Editing a nanobody against a Streptococcus suis prophage protein

The target is a prophage protein from Streptococcus suis: MIWNVKGTDYKLRLSTRQACEVEEKLGVNLLKIFMPKPGEQFNLPPLKVMLLVVQGALQKFHHGIKLDDVYDLFDAYIDEGYGQTELMTDIIVPLFEVSGFIPRNKEKEEPTLTAVE

The binder starts as this nanobody, numbered sequentially along its chain: QVQLVESGGGLVQPGGSLRLSCVASGFDPSTTIIVTMGWFRQAPGKEREGLSLIDVMFGNITSYSDSVKGRFTISRDNAKNTVYLQMNSLKPEDTAVYYCVADLLREGVVNRYWGQGTQVTVSS

This is the structural model for those sequences.
Amino acid sequence: MIWNVKGTDYKLRLSTRQACEVEEKLGVNLLKIFMPKPGEQFNLPPLKVMLLVVQGALQKFHHGIKLDDVYDLFDAYIDEGYGQTELMTDIIVPLFEVSGFIPRNKEKEEPTLTAVE
Amino acid sequence: QVQLVESGGGLVQPGGSLRLSCVASGFDPSTTIIVTMGWFRQAPGKEREGLSLIDVMFGNITSYSDSVKGRFTISRDNAKNTVYLQMNSLKPEDTAVYYCVADLLREGVVNRYWGQGTQVTVSS
Repeated sequence: MIWNVKGTDYKLRLSTRQACEVEEKLGVNLLKIFMPKPGEQFNLPPLKVMLLVVQGALQKFHHGIKLDDVYDLFDAYIDEGYGQTELMTDIIVPLFEVSGFIPRNKEKEEPTLTAVE
Repeated sequence: QVQLVESGGGLVQPGGSLRLSCVASGFDPSTTIIVTMGWFRQAPGKEREGLSLIDVMFGNITSYSDSVKGRFTISRDNAKNTVYLQMNSLKPEDTAVYYCVADLLREGVVNRYWGQGTQVTVSS
């Protein structure tokens, strides 16, 4: 998928290797951050958590991108009038979909799925 | 102001069914995103209990508490900001006030909003 920042297109794909490396750095399961249980309120993850995911997703097509480069990209994103909301909705969620971390019909990592289809 | 309005409550016999509806309104859809919608209930003298959740932002992924799995089904109409709770095989223990909830994301902050509640009574 594409992230456009200041007219430049950045290609994003979170590979299995990069996902595992991000989870190791964070010490948590990525889906647990985003999937509340019944009765729990959803909360945005810390900004650094989201940017580490983005850094991991940049590695396949943009070799050698460091976390500090991602901070600069996000600052440019803010200068265009975006923020953490758009980072989540327009970047992180679609990234997880195209990378296979959000199943289309069922979530295996949640305790139970009882949808009638 | 953000409002959640429930409907569909009432009196039903054991083994019966009800369908609850909840409509979210009163926010600017260009600046505010519904992240989750869900249902709680509270019986007299008991703590509120989270029953079901639909995670709207992550593709309408549903989850259920153990107390209602297999009997209750949550669903959503994306076009109308509406969530439903289909309640089957109702028991006297399901008698409670049922509350709709929604978590809305605006300007990087998530806030939870509650409906006024609708009474469900399961009795002979």

Every structure shown here, and every gain, loss or unchanged outcome, is a computed estimate rather than a measurement.

Trial 1. What happens when T36W puts a tryptophan in place of a threonine in the binder's CDR1?

Result: A large predicted loss, so the starting design remains the incumbent. The threonine only grazes target P36 and F42, and with tryptophan the binder can no longer be placed reliably on the target. The likely reason is that the space beside these residues is too small for a double ring.

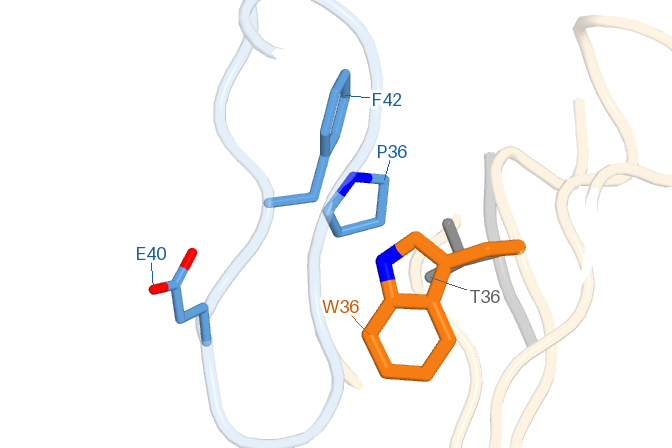
T36W, with the old side chain in gray, the new one in orange, and target P36, E40 and F42 in blue. The close-ups each come from a single predicted structure, whose polar contacts are dashed; the text follows the consensus of the predictions, so the two can differ.

Trial 2. How does the binder fare when G59N gives a CDR2 glycine an amide side chain?

Result: It comes out ahead in the prediction and becomes the incumbent. Glycine has no lasting contact, whereas asparagine hydrogen-bonds to target E97 and the backbone of P103, and rests against P103 and N105. Elsewhere, binder I33 loses its contact with target T89. The benefit may come from the new contacts, or simply from replacing a flexible glycine and steadying the loop.

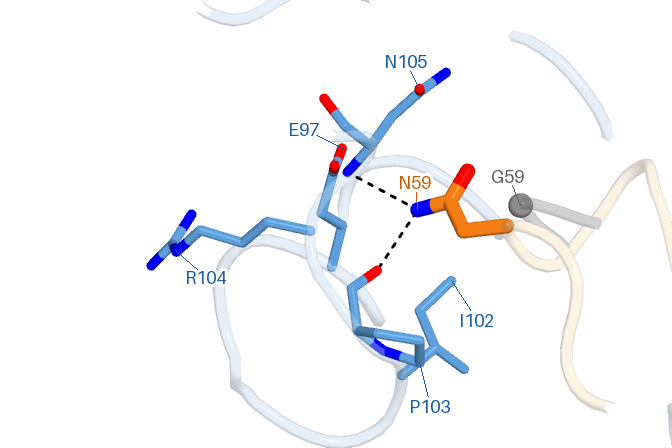
G59N beside target E97, P103 and N105.

Trial 3. What do two tryptophans do, M57W in CDR2 and V110W in CDR3?

Result: The pair is computed to be highly unfavorable and is dropped. In the incumbent, binder M57 lies against target M88 and V93, while binder V110 touches target F42 and hydrogen-bonds through its backbone to target Q41. The edited binder has no dependable modelled position. Crowding is plausible, though either ring could be responsible.

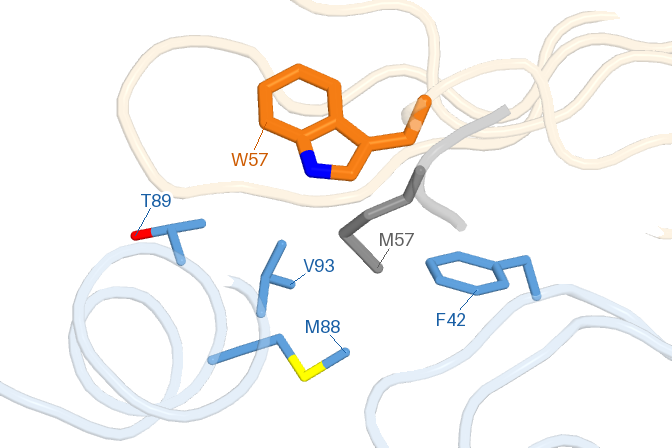
M57W with target F42, M88, T89 and V93.

Trial 4. Suppose I61L in CDR2 is combined with L105T in CDR3. Which way does the prediction move?

Result: The variant comes out far behind, and the incumbent stays. Binder I61 touches target M35, I102 and P103, but leucine, branched at a different carbon, keeps only M35. Binder L105 leans on target T85, which the shorter, polar threonine hardly reaches. Neighboring contacts shift both ways: binder M57, for example, trades target V93 for T89. Poorer nonpolar packing probably explains the loss, but the two edits cannot be judged separately.

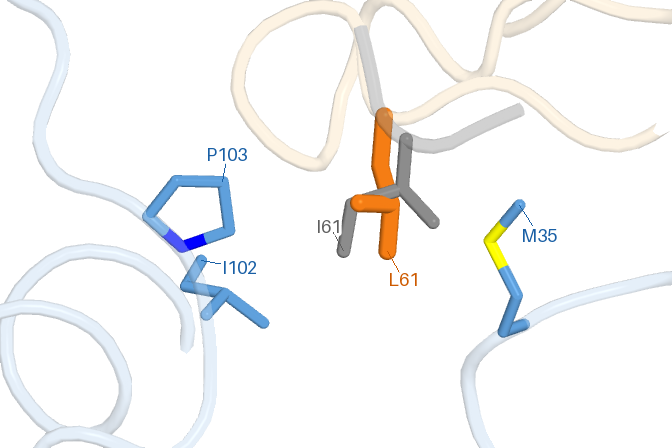
I61L near target M35, I102 and P103.

Trial 5. What is the effect of one extra carbon in CDR1, through V35I?

Result: The edit is predicted to be harmful and is not kept. Valine and isoleucine both sit against target F42, so the contacts do not explain the difference. One possibility is that added bulk keeps the binder from settling closely around that ring.

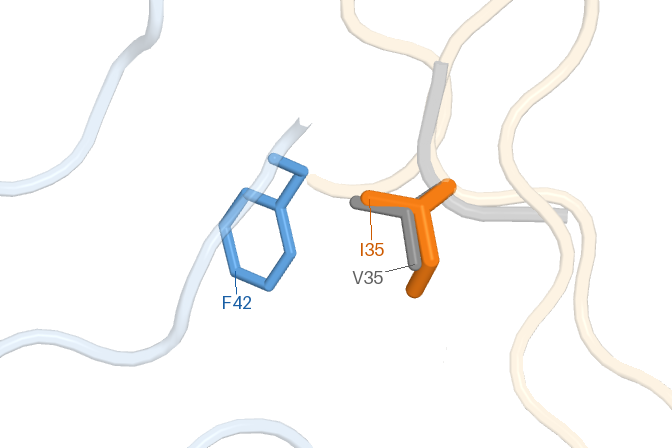
V35I next to target F42.

Trial 6. What follows from D55Y in CDR2 together with E107N in CDR3, each replacing an acidic side chain?

Result: A predicted gain, and both edits enter the incumbent. Binder D55 only skims target F34, M35 and P36, while tyrosine lies against M35 and P36 and hydrogen-bonds to the P36 backbone. Binder position 107 goes from brushing target T85 to having no stable contact. Nearby, binder F58 exchanges target F96 for F42, and binder L53 and M57 lose target P36 and V93, respectively. An aromatic ring plausibly suits a methionine and proline surface better than a charge does, although E107N may also contribute.

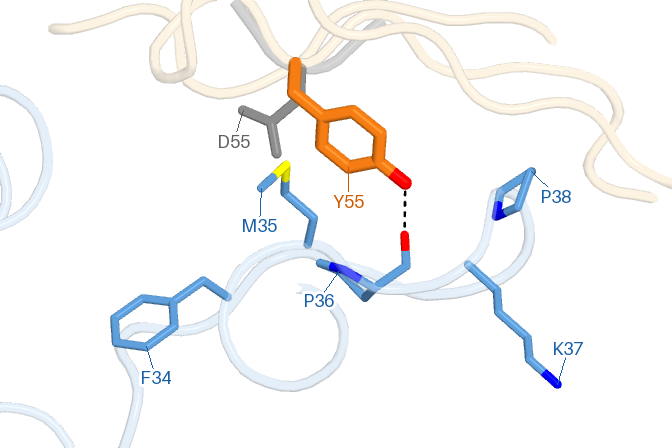
D55Y along the target stretch from F34 to P38.

Trial 7. How about methionine in CDR2 and asparagine in CDR3, as I61M with L105N?

Result: This is expected to be a weaker binder, so neither edit is carried forward. Methionine retains the contacts of isoleucine with target M35, I102 and P103. Asparagine replaces leucine's packing against target L44 and T85 with a hydrogen bond to T85. Binder M57 and F58 also lose touch with target F42. The new hydrogen bond seems not to repay the lost packing, but a cost from the more flexible methionine cannot be excluded.

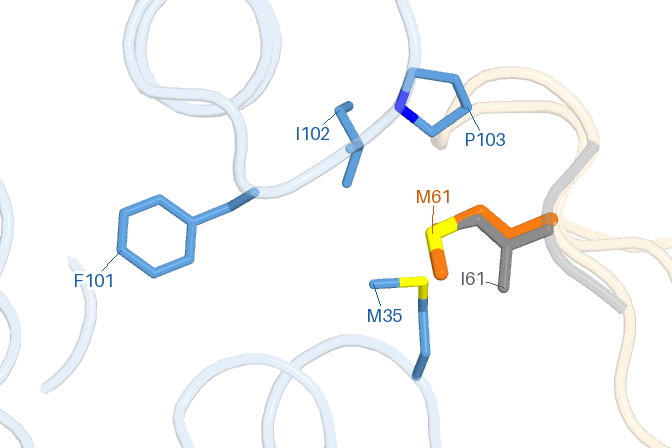
I61M with target M35, F101, I102 and P103.

Trial 8. What does N111M, a switch from polar to nonpolar in CDR3, do to the design?

Result: It is predicted to be harmless but no improvement, and the incumbent stands. Both side chains make only glancing contact with target Q41. Binder D103 gains packing against that same glutamine, without apparent benefit.

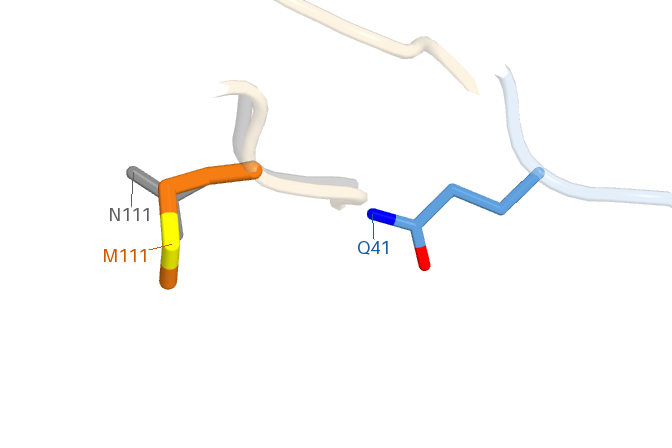
N111M near target Q41.

Trial 9. What if a CDR3 glycine becomes asparagine, in G108N?

Result: The edit is computed to be favorable and joins the incumbent. Glycine offers only a backbone hydrogen bond to target T85. Asparagine keeps it, adds hydrogen bonds to T85 and to the backbones of target Q84 and T85, and nestles against Q84. These residues begin a helix, where exposed backbone groups often welcome a short polar partner. That fit appears to outweigh two losses: the contact of binder N59 with target P103, and the backbone hydrogen bond of binder V110 to target Q41.

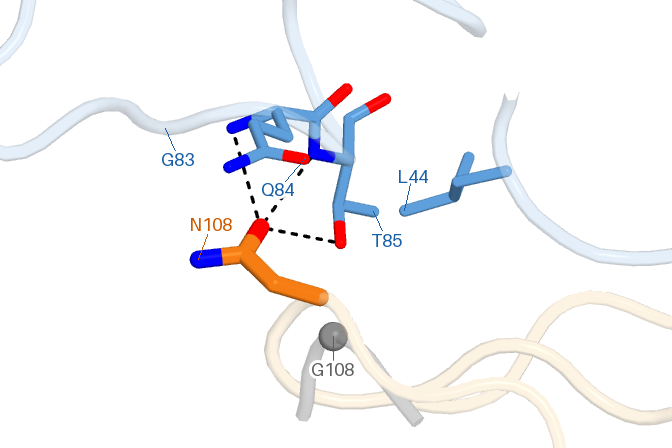
G108N beside target L44, G83, Q84 and T85.

Trial 10. And if N108Q sets the same amide on a side chain one carbon longer?

Result: The variant falls behind in the prediction, so asparagine stays. Glutamine still hydrogen-bonds to target T85 and the backbones of Q84 and T85, but its packing moves from Q84 to T85, and its own backbone no longer bonds to T85. Binder D103 also loses its hydrogen bond to the backbone of target F42. Accommodating the extra length probably displaces the loop.

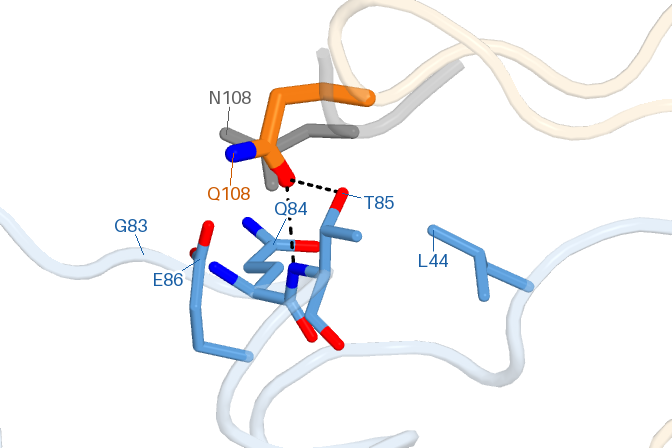
N108Q with target L44 and G83 through E86.

Trial 11. Back in CDR2, what comes of turning an amide into an acid with N59D?

Result: The prediction is about level, and the incumbent keeps N59. Asparagine hydrogen-bonds to target E97 and the P103 backbone and touches N105, while aspartate scarcely meets E97 or N105. Gains elsewhere may compensate, including hydrogen bonds from binder V110 to target Q41 and from binder R112 to target G39. Alternatively, the advantage over glycine may owe little to asparagine's particular hydrogen bonds.

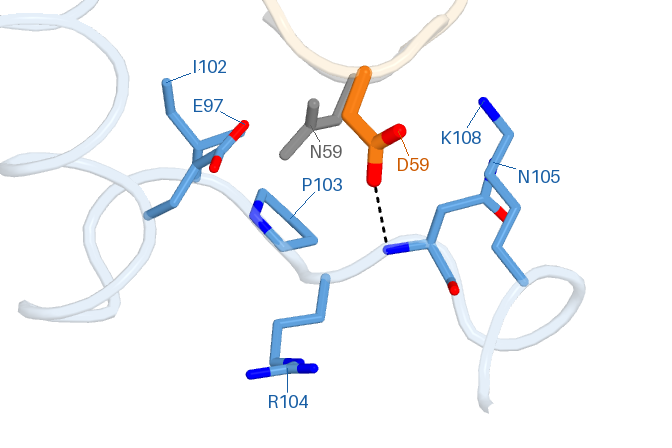
N59D among target E97, P103, R104 and N105.

Trial 12. Where does the design land with I61N in CDR2 and L105V in CDR3?

Result: A predicted loss, which leaves the incumbent in place. Asparagine makes only faint contact with target M35, I102 and P103, the nonpolar patch that isoleucine covers. Valine holds on to target T85 but, unlike leucine, misses L44. Binder N108 also loses its hold on target Q84. Both edits thin out the packing, and either or both may account for the outcome.

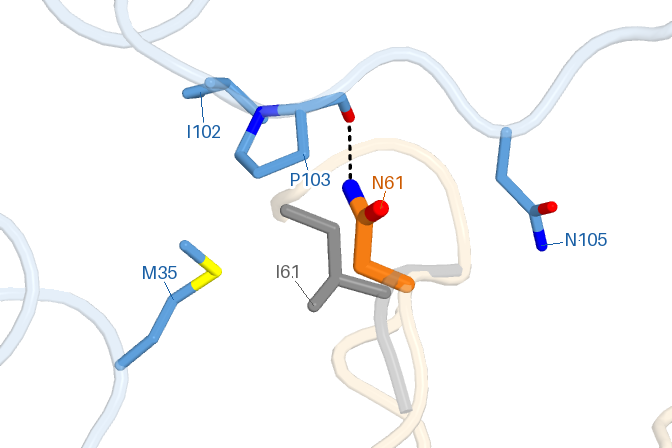
I61N facing target M35, I102, P103 and N105.

Trial 13. How does the design respond to I33T, a smaller and more polar residue in CDR1?

Result: The edit is computed to be neutral and is not adopted. Isoleucine touches target T89 in the incumbent and threonine does likewise, while binder N59 regains target P103. This contact apparently does not require the larger hydrophobic side chain.

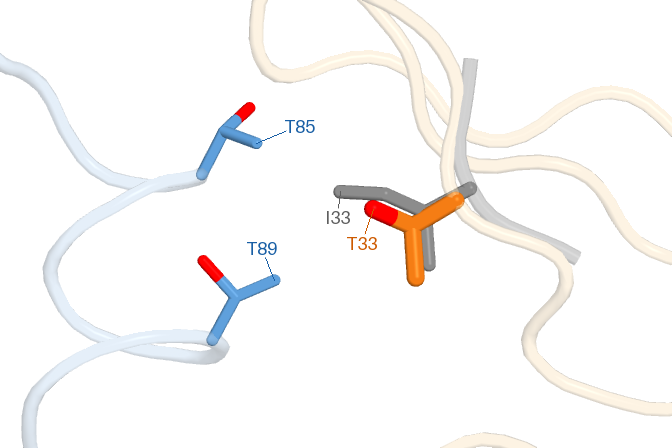
I33T near target T85 and T89.

Trial 14. What about a short, branched side chain in CDR3, through N111T?

Result: Neither a gain nor a loss is predicted, and the incumbent is retained. Threonine, like asparagine, lies at the very edge of contact with target Q41. A contact appears between binder N78 and target E107, with no evident effect.

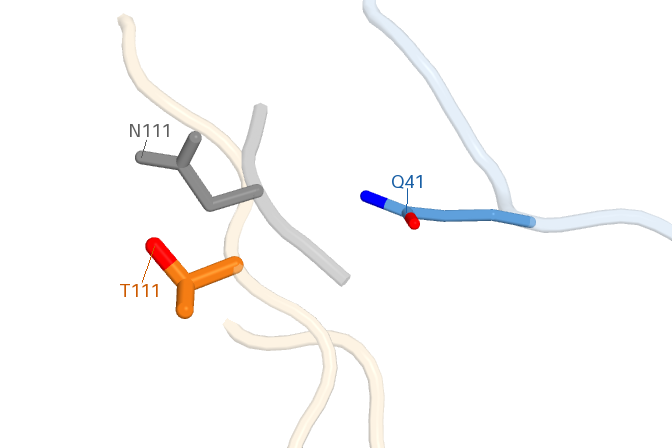
N111T beside target Q41.

Trial 15. What does V109I bring by adding a carbon in CDR3?

Result: The two designs come out roughly even in the prediction, so valine stays. Neither residue keeps a contact with the target, which presumably leaves the extra carbon with nothing to fill or obstruct.

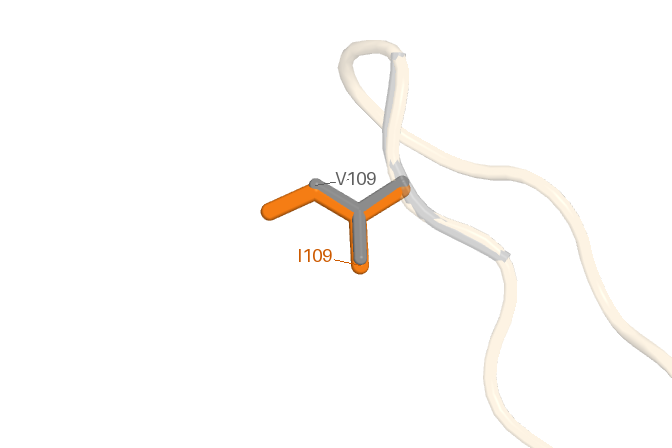
V109I, with no target residue close enough to be drawn.

Trial 16. What happens when V35A trims a CDR1 side chain to a single methyl group?

Result: The edit is predicted to be helpful and makes a new incumbent. Alanine touches target F42, as valine does, and other binder residues gain packing: T36 on target F42, F58 on target F96 and D103 on target Q41. With alanine ahead of valine, and valine ahead of isoleucine in an earlier design, a smaller residue here seems to let the surrounding interface close up.

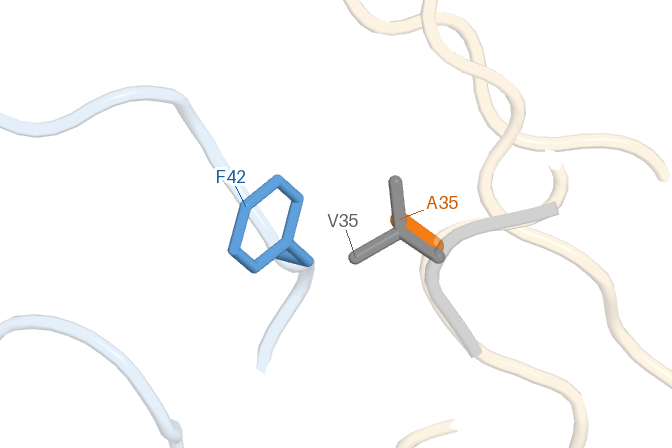
V35A next to target F42.

Trial 17. How does an aromatic ring fare in CDR3, introduced by N111F?

Result: Predicted binding is essentially unchanged, and the edit is left out. Asparagine grazes target Q41, whereas phenylalanine finds no consistent partner, although binder R112 gains a hydrogen bond to the backbone of target G39. As methionine and threonine are also neutral, position 111 probably lies outside the working interface.

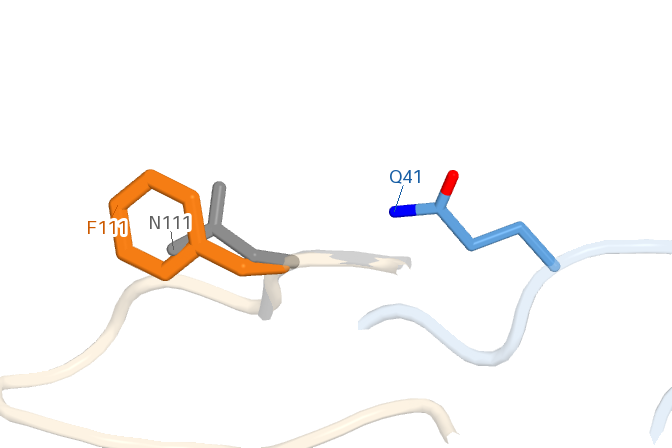
N111F with target Q41.

The best design overall carries V35A, D55Y, G59N, E107N and G108N, and comes out far ahead of the start in the prediction: QVQLVESGGGLVQPGGSLRLSCVASGFDPSTTIIATMGWFRQAPGKEREGLSLIYVMFNNITSYSDSVKGRFTISRDNAKNTVYLQMNSLKPEDTAVYYCVADLLRNNVVNRYWGQGTQVTVSS

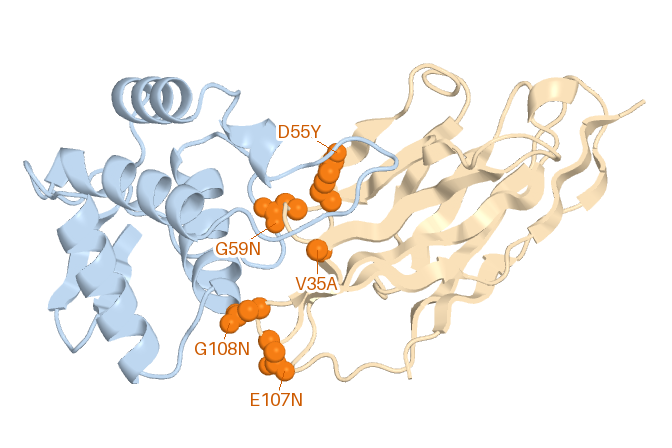
The whole final complex, with the target in pale blue, the binder in pale orange and the side chains that differ from the start as orange spheres.

What, then, does this target want from a binder? The predictions favor a hydrophobic CDR2. In the confidently modelled final interface, binder F58 meets target F34, M35, F42, V93, F96 and I102, and binder M57 meets target F42 and M88. Beside them, binder Y55 covers target M35 and P36, and binder I61 spans target M35, I102 and P103. At binder position 59, asparagine is preferred to glycine, and aspartate does about as well as asparagine.

Around target F42, the predictions favor small CDR1 residues, A35 and T36, with binder D103, V110 and R112 hydrogen-bonding along the same target loop. At the helix beginning with target Q84 and T85, they favor the short amide of binder N108 over glycine or glutamine, with binder L105 bridging target L44 and T85. The preferences for binder Y55, I61 and L105 rest on paired edits, so they are less certain individually.

The predictions argue against extra bulk at binder positions 35 and 36, tryptophans at 57 and 110 together, and replacing I61 and L105 together. Binder positions 33, 109 and 111 tolerate the substitutions tried, but show no predicted gain from them.